# Designing a minibinder against a PemK/MazF toxin

An arginine projects from a strand of the target, a bacterial PemK/MazF family toxin of a type II toxin-antitoxin system, amid charged, polar and hydrophobic side chains.

Target sequence: MKRGDLVTIALQGDFGKPRPALVIQSDFFDAHPSVTVLPVTSDLRDTPLFRVTVEPTATNALRKPSQVMVDKAMTIAREKVGDTFGCLGSDSMLEIERCLAVFLGIAK

Starting 75-residue minibinder: SRRLSEEELDDLYMMFDNLQFSDLPPEVAYARELERAARRFGLSEADIDAALREHLPALYAEQLRRMAEARRARQ

Structure prediction before any mutation:
Amino acid sequence: MKRGDLVTIALQGDFGKPRPALVIQSDFFDAHPSVTVLPVTSDLRDTPLFRVTVEPTATNALRKPSQVMVDKAMTIAREKVGDTFGCLGSDSMLEIERCLAVFLGIAK
Amino acid sequence: SRRLSEEELDDLYMMFDNLQFSDLPPEVAYARELERAARRFGLSEADIDAALREHLPALYAEQLRRMAEARRARQ
């Protein structure tokens, strides 16, 4: 898995359904025992600074318009990360990175 | 009352699964999500609650757990 990949993650134990998430961890750390991701949802909200809307494409394999939750970064065990099913394009990743830098206080 | 389709149940699952990321108190988040789901599917809030309990019992139990934990933290 690589930065920009859309993966399934298992948050609610063995009985929860896998849900989509975006890998934001640098590829330099691709062997790290944990993975840092942003949750992805098709339940759209009007949240201007903390969500980035992504439309379905063939490469991202999303079935519906979705939002990346930039303010809800989480670090999970690598074994809780399921299959990669798609990836975001560079334009979407740039937008997400800008929002994340603002949220984390890295950008001015 | 009408039955939710399989796709509608998947949508309902995602709506309530996202509550783990809500900034609202769990009880408030749950109540607001019942209202949103009722509007979206043309059902009553009670029908949505019953659908969660009947068709998505693990998710429903998790919401009850979150609300119970929040109550204990206030006491």

All structures here are models, and every effect on binding is computed rather than measured. Each step modifies the running best, initially the starting design.

## Tyr13Gln and Leu59Ser

How do Tyr13Gln and Leu59Ser change binding?

Prediction: They erode it. Tyr13, on the binder's first helix, lies against target Lys17 and hydrogen-bonds to its backbone, while Leu59, on the fourth, has no stable target contact. The variant cannot be placed reliably, leaving the cause unclear, and is dropped.

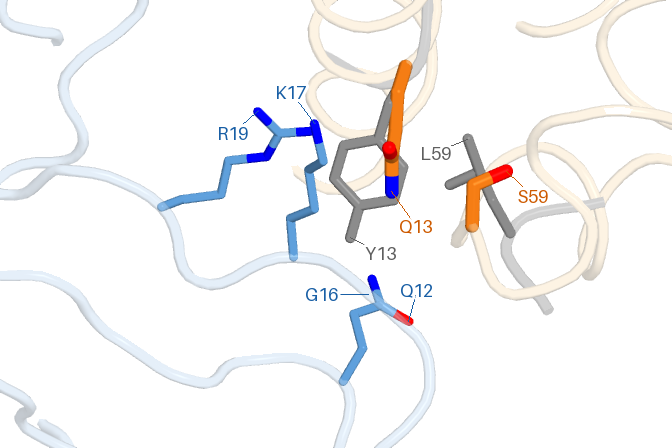
Tyr13Gln and Leu59Ser, with old side chains gray, new ones orange, and target Gln12, Gly16, Lys17 and Arg19 blue. Only one of the repeated predictions is pictured each time, with dashes for its possible hydrogen bonds; the text follows the consensus of the predictions, so the two can differ.

## Met14Glu and Glu62Phe

Are Met14Glu and Glu62Phe a gain-of-affinity pair?

Prediction: Yes, affinity improves greatly. On the first helix, Met14 rests against target Arg19, whereas Glu14 hydrogen-bonds to target Thr41 and to Ser42's side chain and backbone. On the fourth, Phe62 packs against target Gln12, which Glu62 only grazes. Either substitution may contribute, and both enter the running best.

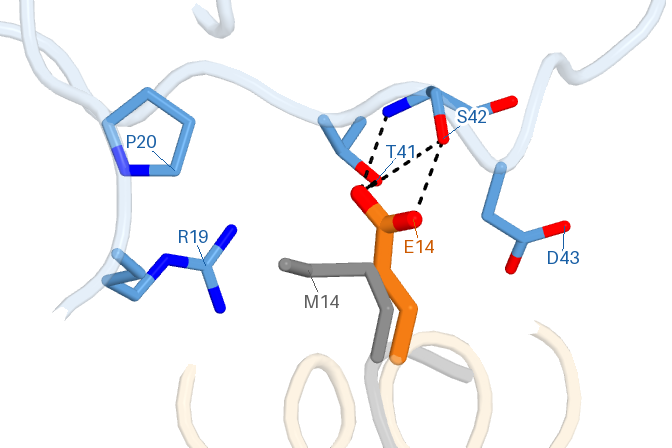
Met14Glu with target Arg19, Thr41, Ser42 and Asp43.

## Glu14Ala and Asp23Glu

Which way does affinity move with Glu14Ala and Asp23Glu?

Prediction: Sharply downward. Alanine forfeits the hydrogen bonds to target Thr41 and Ser42, while binder loop position 23 keeps its salt bridge to target Lys72. Glu14Ala is the likelier cause, though it is not tested alone. Neither is kept.

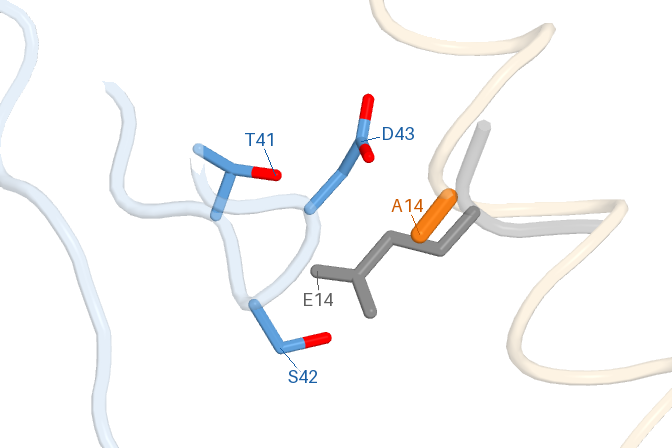
Glu14Ala with target Thr41, Ser42 and Asp43.

## Asp10Trp and Asp11Tyr

What do Asp10Trp and Asp11Tyr do to binding?

Prediction: They weaken it severely. These first-helix aspartates form salt bridges with target Lys17 and Lys64, respectively. The uncharged tryptophan merely leans on Lys17, and the tyrosine brushes target Ser42. The binder also shifts, its Phe21 losing contact with target Leu11 and Arg19. Both aspartates stay.

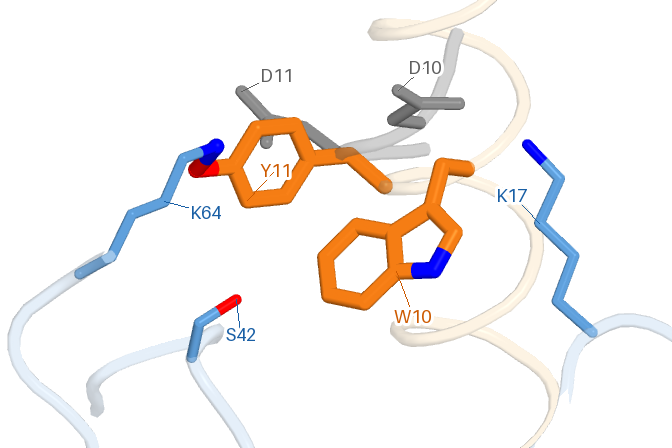
Asp10Trp and Asp11Tyr with target Lys17, Ser42 and Lys64.

## Glu14Arg

Is Glu14Arg a gain-of-affinity substitution?

Prediction: No, it greatly reduces affinity. Glutamate can accept hydrogen bonds from target Thr41 and Ser42, whereas arginine is a longer, positive donor that probably suits them poorly. No dependable bound model emerges to confirm this, and Glu14 remains.

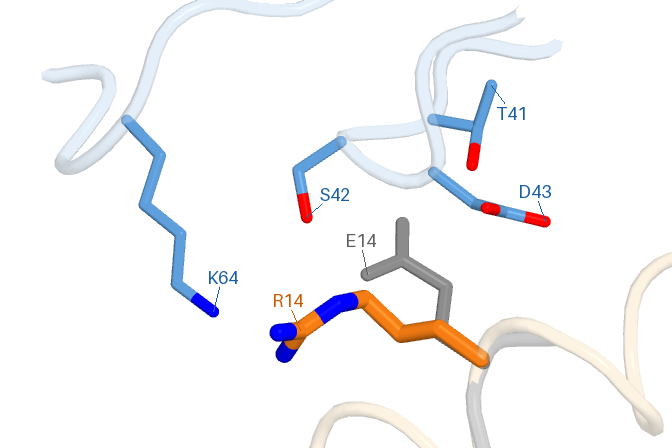
Glu14Arg laid onto the earlier design's pose, with target Thr41, Ser42, Asp43 and Lys64.

## Asp17Tyr and Asn18Gln

Where does affinity go with Asp17Tyr and Asn18Gln?

Prediction: Far downward. On the first helix, Asp17 pairs with target Arg19 and hydrogen-bonds to target Gln12, while Asn18 hydrogen-bonds to target Arg19 and Thr41. Lost charge or added bulk could disrupt this network, but the variant's placement is uncertain. The pair is discarded.

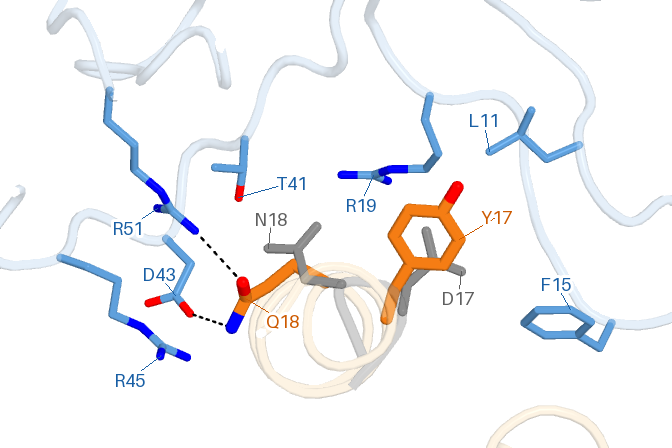
Asp17Tyr and Asn18Gln with target residues including Arg19, Thr41 and Asp43.

## Glu14Tyr

How does Glu14Tyr affect binding?

Prediction: It erodes binding heavily. Tyrosine settles against target Lys17 and hydrogen-bonds to the backbone of target Pro18, abandoning Thr41 and Ser42. The new contacts apparently cannot replace the carboxylate's, and the running best stands.

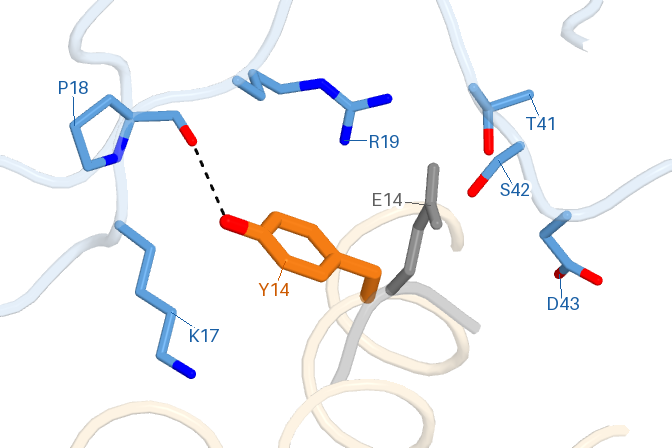
Glu14Tyr with target Lys17, Pro18, Thr41 and Ser42.

## Asn18Asp

Does Asn18Asp bring a gain in affinity?

Prediction: Yes, affinity improves. Aspartate keeps the hydrogen bond to target Thr41 and turns the one to target Arg19 into a salt bridge. Adding charge with little change of shape seems to outweigh repulsion from nearby target Asp43. Asp18 joins the running best.

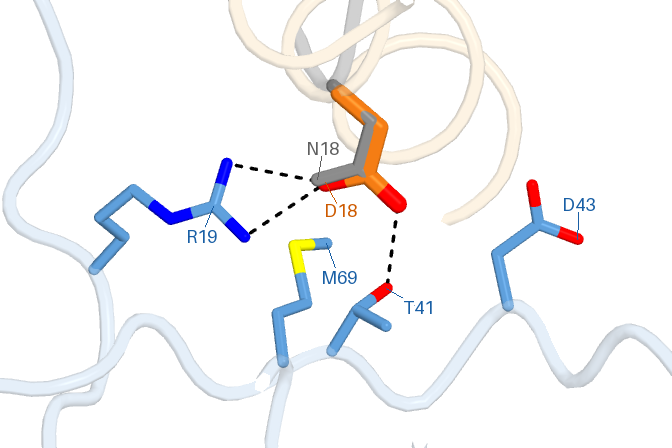
Asn18Asp with target Arg19, Thr41, Asp43 and Met69.

## Tyr13Phe

In which direction does Tyr13Phe move affinity?

Prediction: Downward. The ring still meets target Lys17 and now also target Phe15, but without a hydroxyl it loses the hydrogen bond to Lys17's backbone. That bond appears to be worth more than the extra packing. Tyr13 stays.

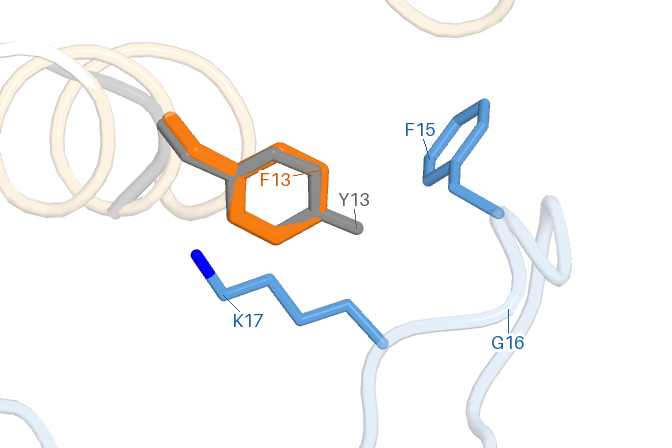
Tyr13Phe with target Phe15, Gly16 and Lys17.

## Met15Val

What effect does Met15Val have on binding?

Prediction: It weakens binding. Both side chains contact target Asp43 from the first helix, but binder Arg40 loses its salt bridge to Asp43 in the variant. Valine, shorter and less suited to helices, may disturb its neighbours. It is not kept.

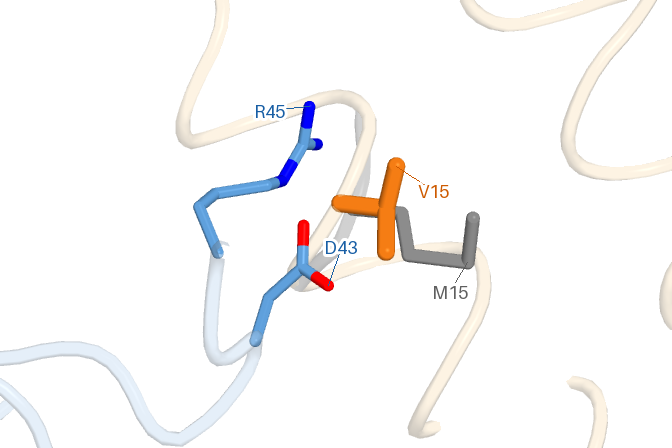
Met15Val with target Asp43 and Arg45.

## Asp18Gln

Is Asp18Gln an affinity-raising substitution?

Prediction: No, affinity falls steeply. The longer, neutral glutamine bonds to target Asp43 and Arg51 instead of Arg19 and Thr41, and binder Glu14 loses its hydrogen bonds to target Ser42. New packing of binder Leu59 and Phe62 against target Phe15 apparently cannot compensate. Asp18 remains.

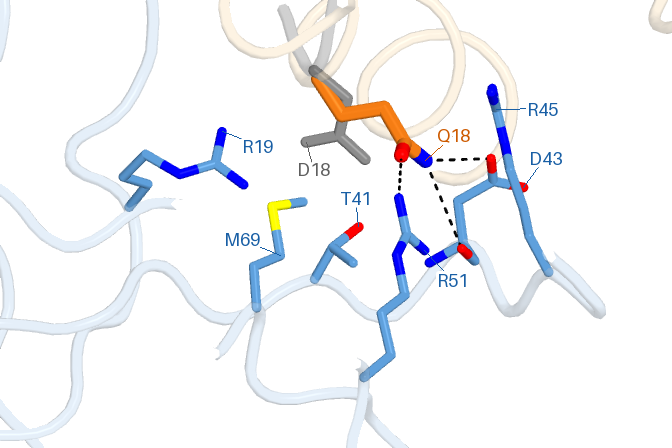
Asp18Gln with target Arg19, Thr41, Asp43 and Arg51.

## Asp18Pro and Arg40Pro

Which way do Asp18Pro and Arg40Pro push affinity?

Prediction: Strongly downward. They remove the charges that pair with target Arg19 and Asp43, respectively, and proline may also distort the binder's first and second helices. Modelling finds no convincing bound arrangement, and both are dropped.

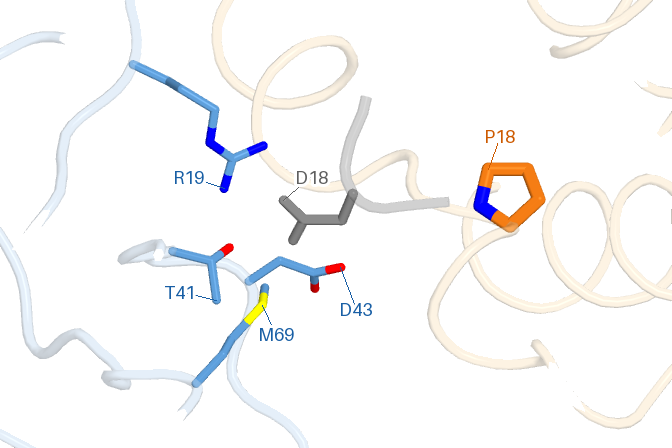
Asp18Pro laid onto the earlier design's pose, with target Arg19, Thr41, Asp43 and Met69.

## Gln20Phe and Phe21Asp

How do Gln20Phe and Phe21Asp alter binding?

Prediction: They erode it greatly. On the first helix, Gln20 only skims the target, but Phe21 nestles among target Leu11, Arg19, Pro39, Met69, Lys72 and Met74. A carboxylate in this largely hydrophobic patch is probably costly, although the substitutions come together and the variant has no trustworthy placement. Neither is kept.

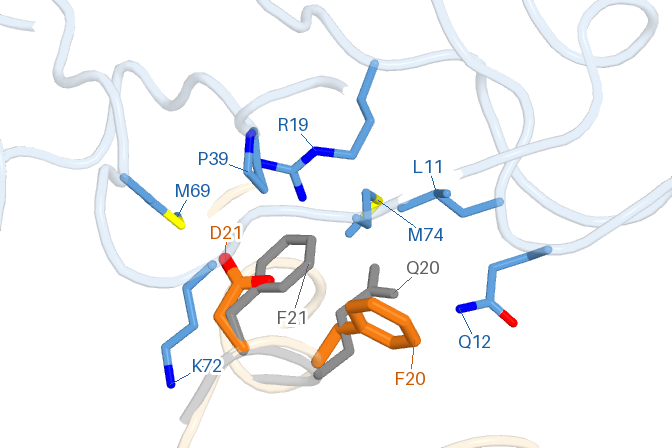
Gln20Phe and Phe21Asp laid onto the earlier design's pose, with target Leu11, Arg19, Pro39, Met69, Lys72 and Met74.

## Phe62His

Is Phe62His a gain-of-affinity substitution?

Prediction: No, affinity is about the same. Histidine keeps the packing against target Gln12, adds a hydrogen bond to it and contacts target Phe15. These additions bring no clear benefit, for reasons the contacts do not reveal. Phe62 stays.

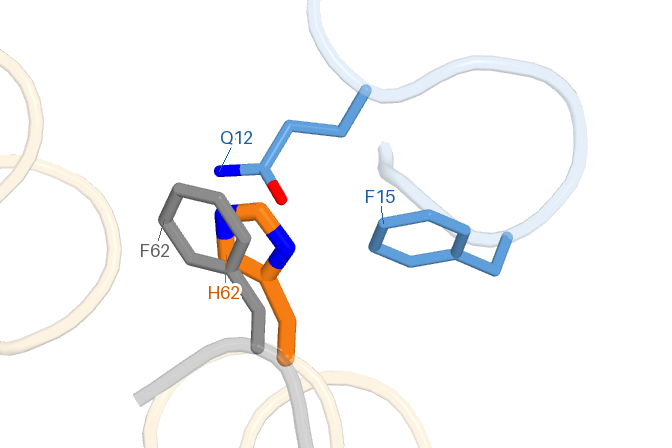
Phe62His with target Gln12 and Phe15.

## Glu14Asp

Where does Glu14Asp take affinity?

Prediction: Downward. Aspartate keeps the charge but pairs with target Lys17 instead of bonding to Thr41 and Ser42. Being a methylene shorter, it probably lacks the reach. Glu14 is retained.

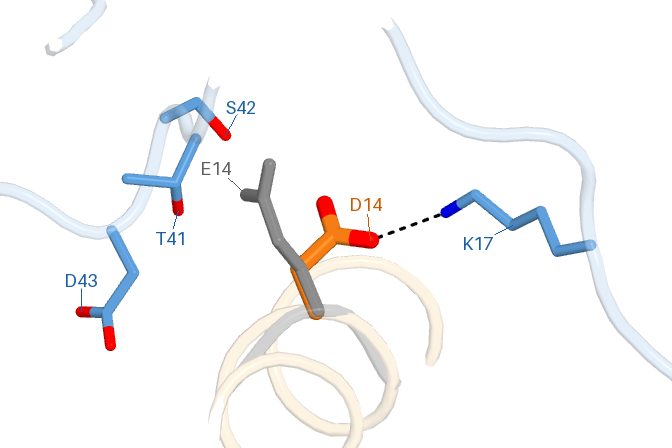
Glu14Asp with target Lys17, Thr41, Ser42 and Asp43.

## Glu33Lys

What does Glu33Lys do to binding?

Prediction: It weakens binding severely. This second-helix position trades a salt bridge with target Arg45 for one with target Asp43. Binder Arg40 loses its own bridge to Asp43 and sits near the like-charged target Lys64, while binder Glu14 parts from target Thr41. These changes seem to outweigh a new hydrogen bond from binder Arg36 to the backbone of target Leu44. Glu33 stays.

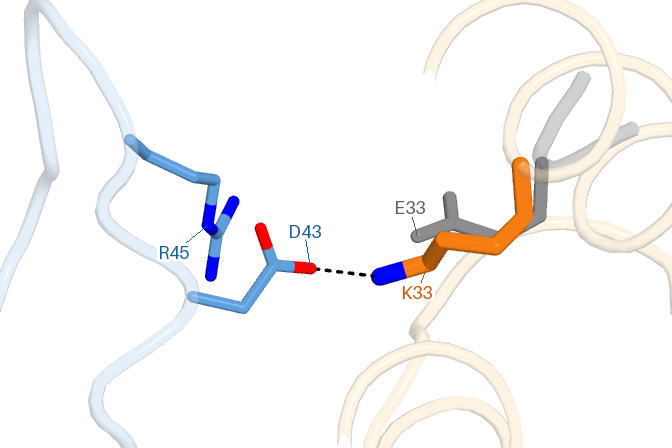
Glu33Lys with target Asp43 and Arg45.

## What this target wants from a binder

The overall best design carries Met14Glu, Asn18Asp and Glu62Phe. It is predicted to bind far better than the start, with a confidently modelled interface.

Final sequence: SRRLSEEELDDLYEMFDDLQFSDLPPEVAYARELERAARRFGLSEADIDAALREHLPALYAFQLRRMAEARRARQ

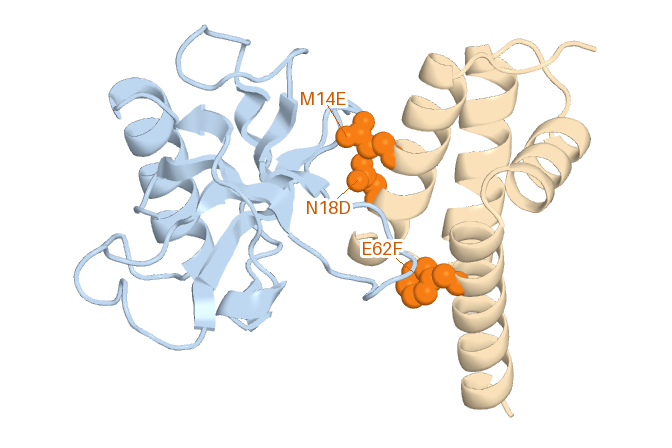
The final complex, with the target pale blue, the binder pale orange and side chains that differ from the start as orange spheres.

The predictions favor an acidic first helix with closely matched side-chain lengths. Binder Glu14 reaches target Thr41 and Ser42, binder Asp17 and Asp18 engage target Arg19, and binder Asp10 and Asp11 meet target Lys17 and Lys64.

They also favor keeping the binder's Phe21 in the hydrophobic patch, its Tyr13 hydroxyl on the target backbone and its Met15 beside target Asp43. On the second helix, Glu33 complements target Arg45, while Arg36 and Arg40 complement target Asp43. Binder position 62 accepts phenylalanine or histidine.

The models disfavor shorter, aromatic or positive replacements for binder Glu14, neutral amides at 18 and charge reversal at 33. Paired substitutions argue, less specifically, against aromatics in place of the first helix's aspartates, prolines within helices and charge at 21.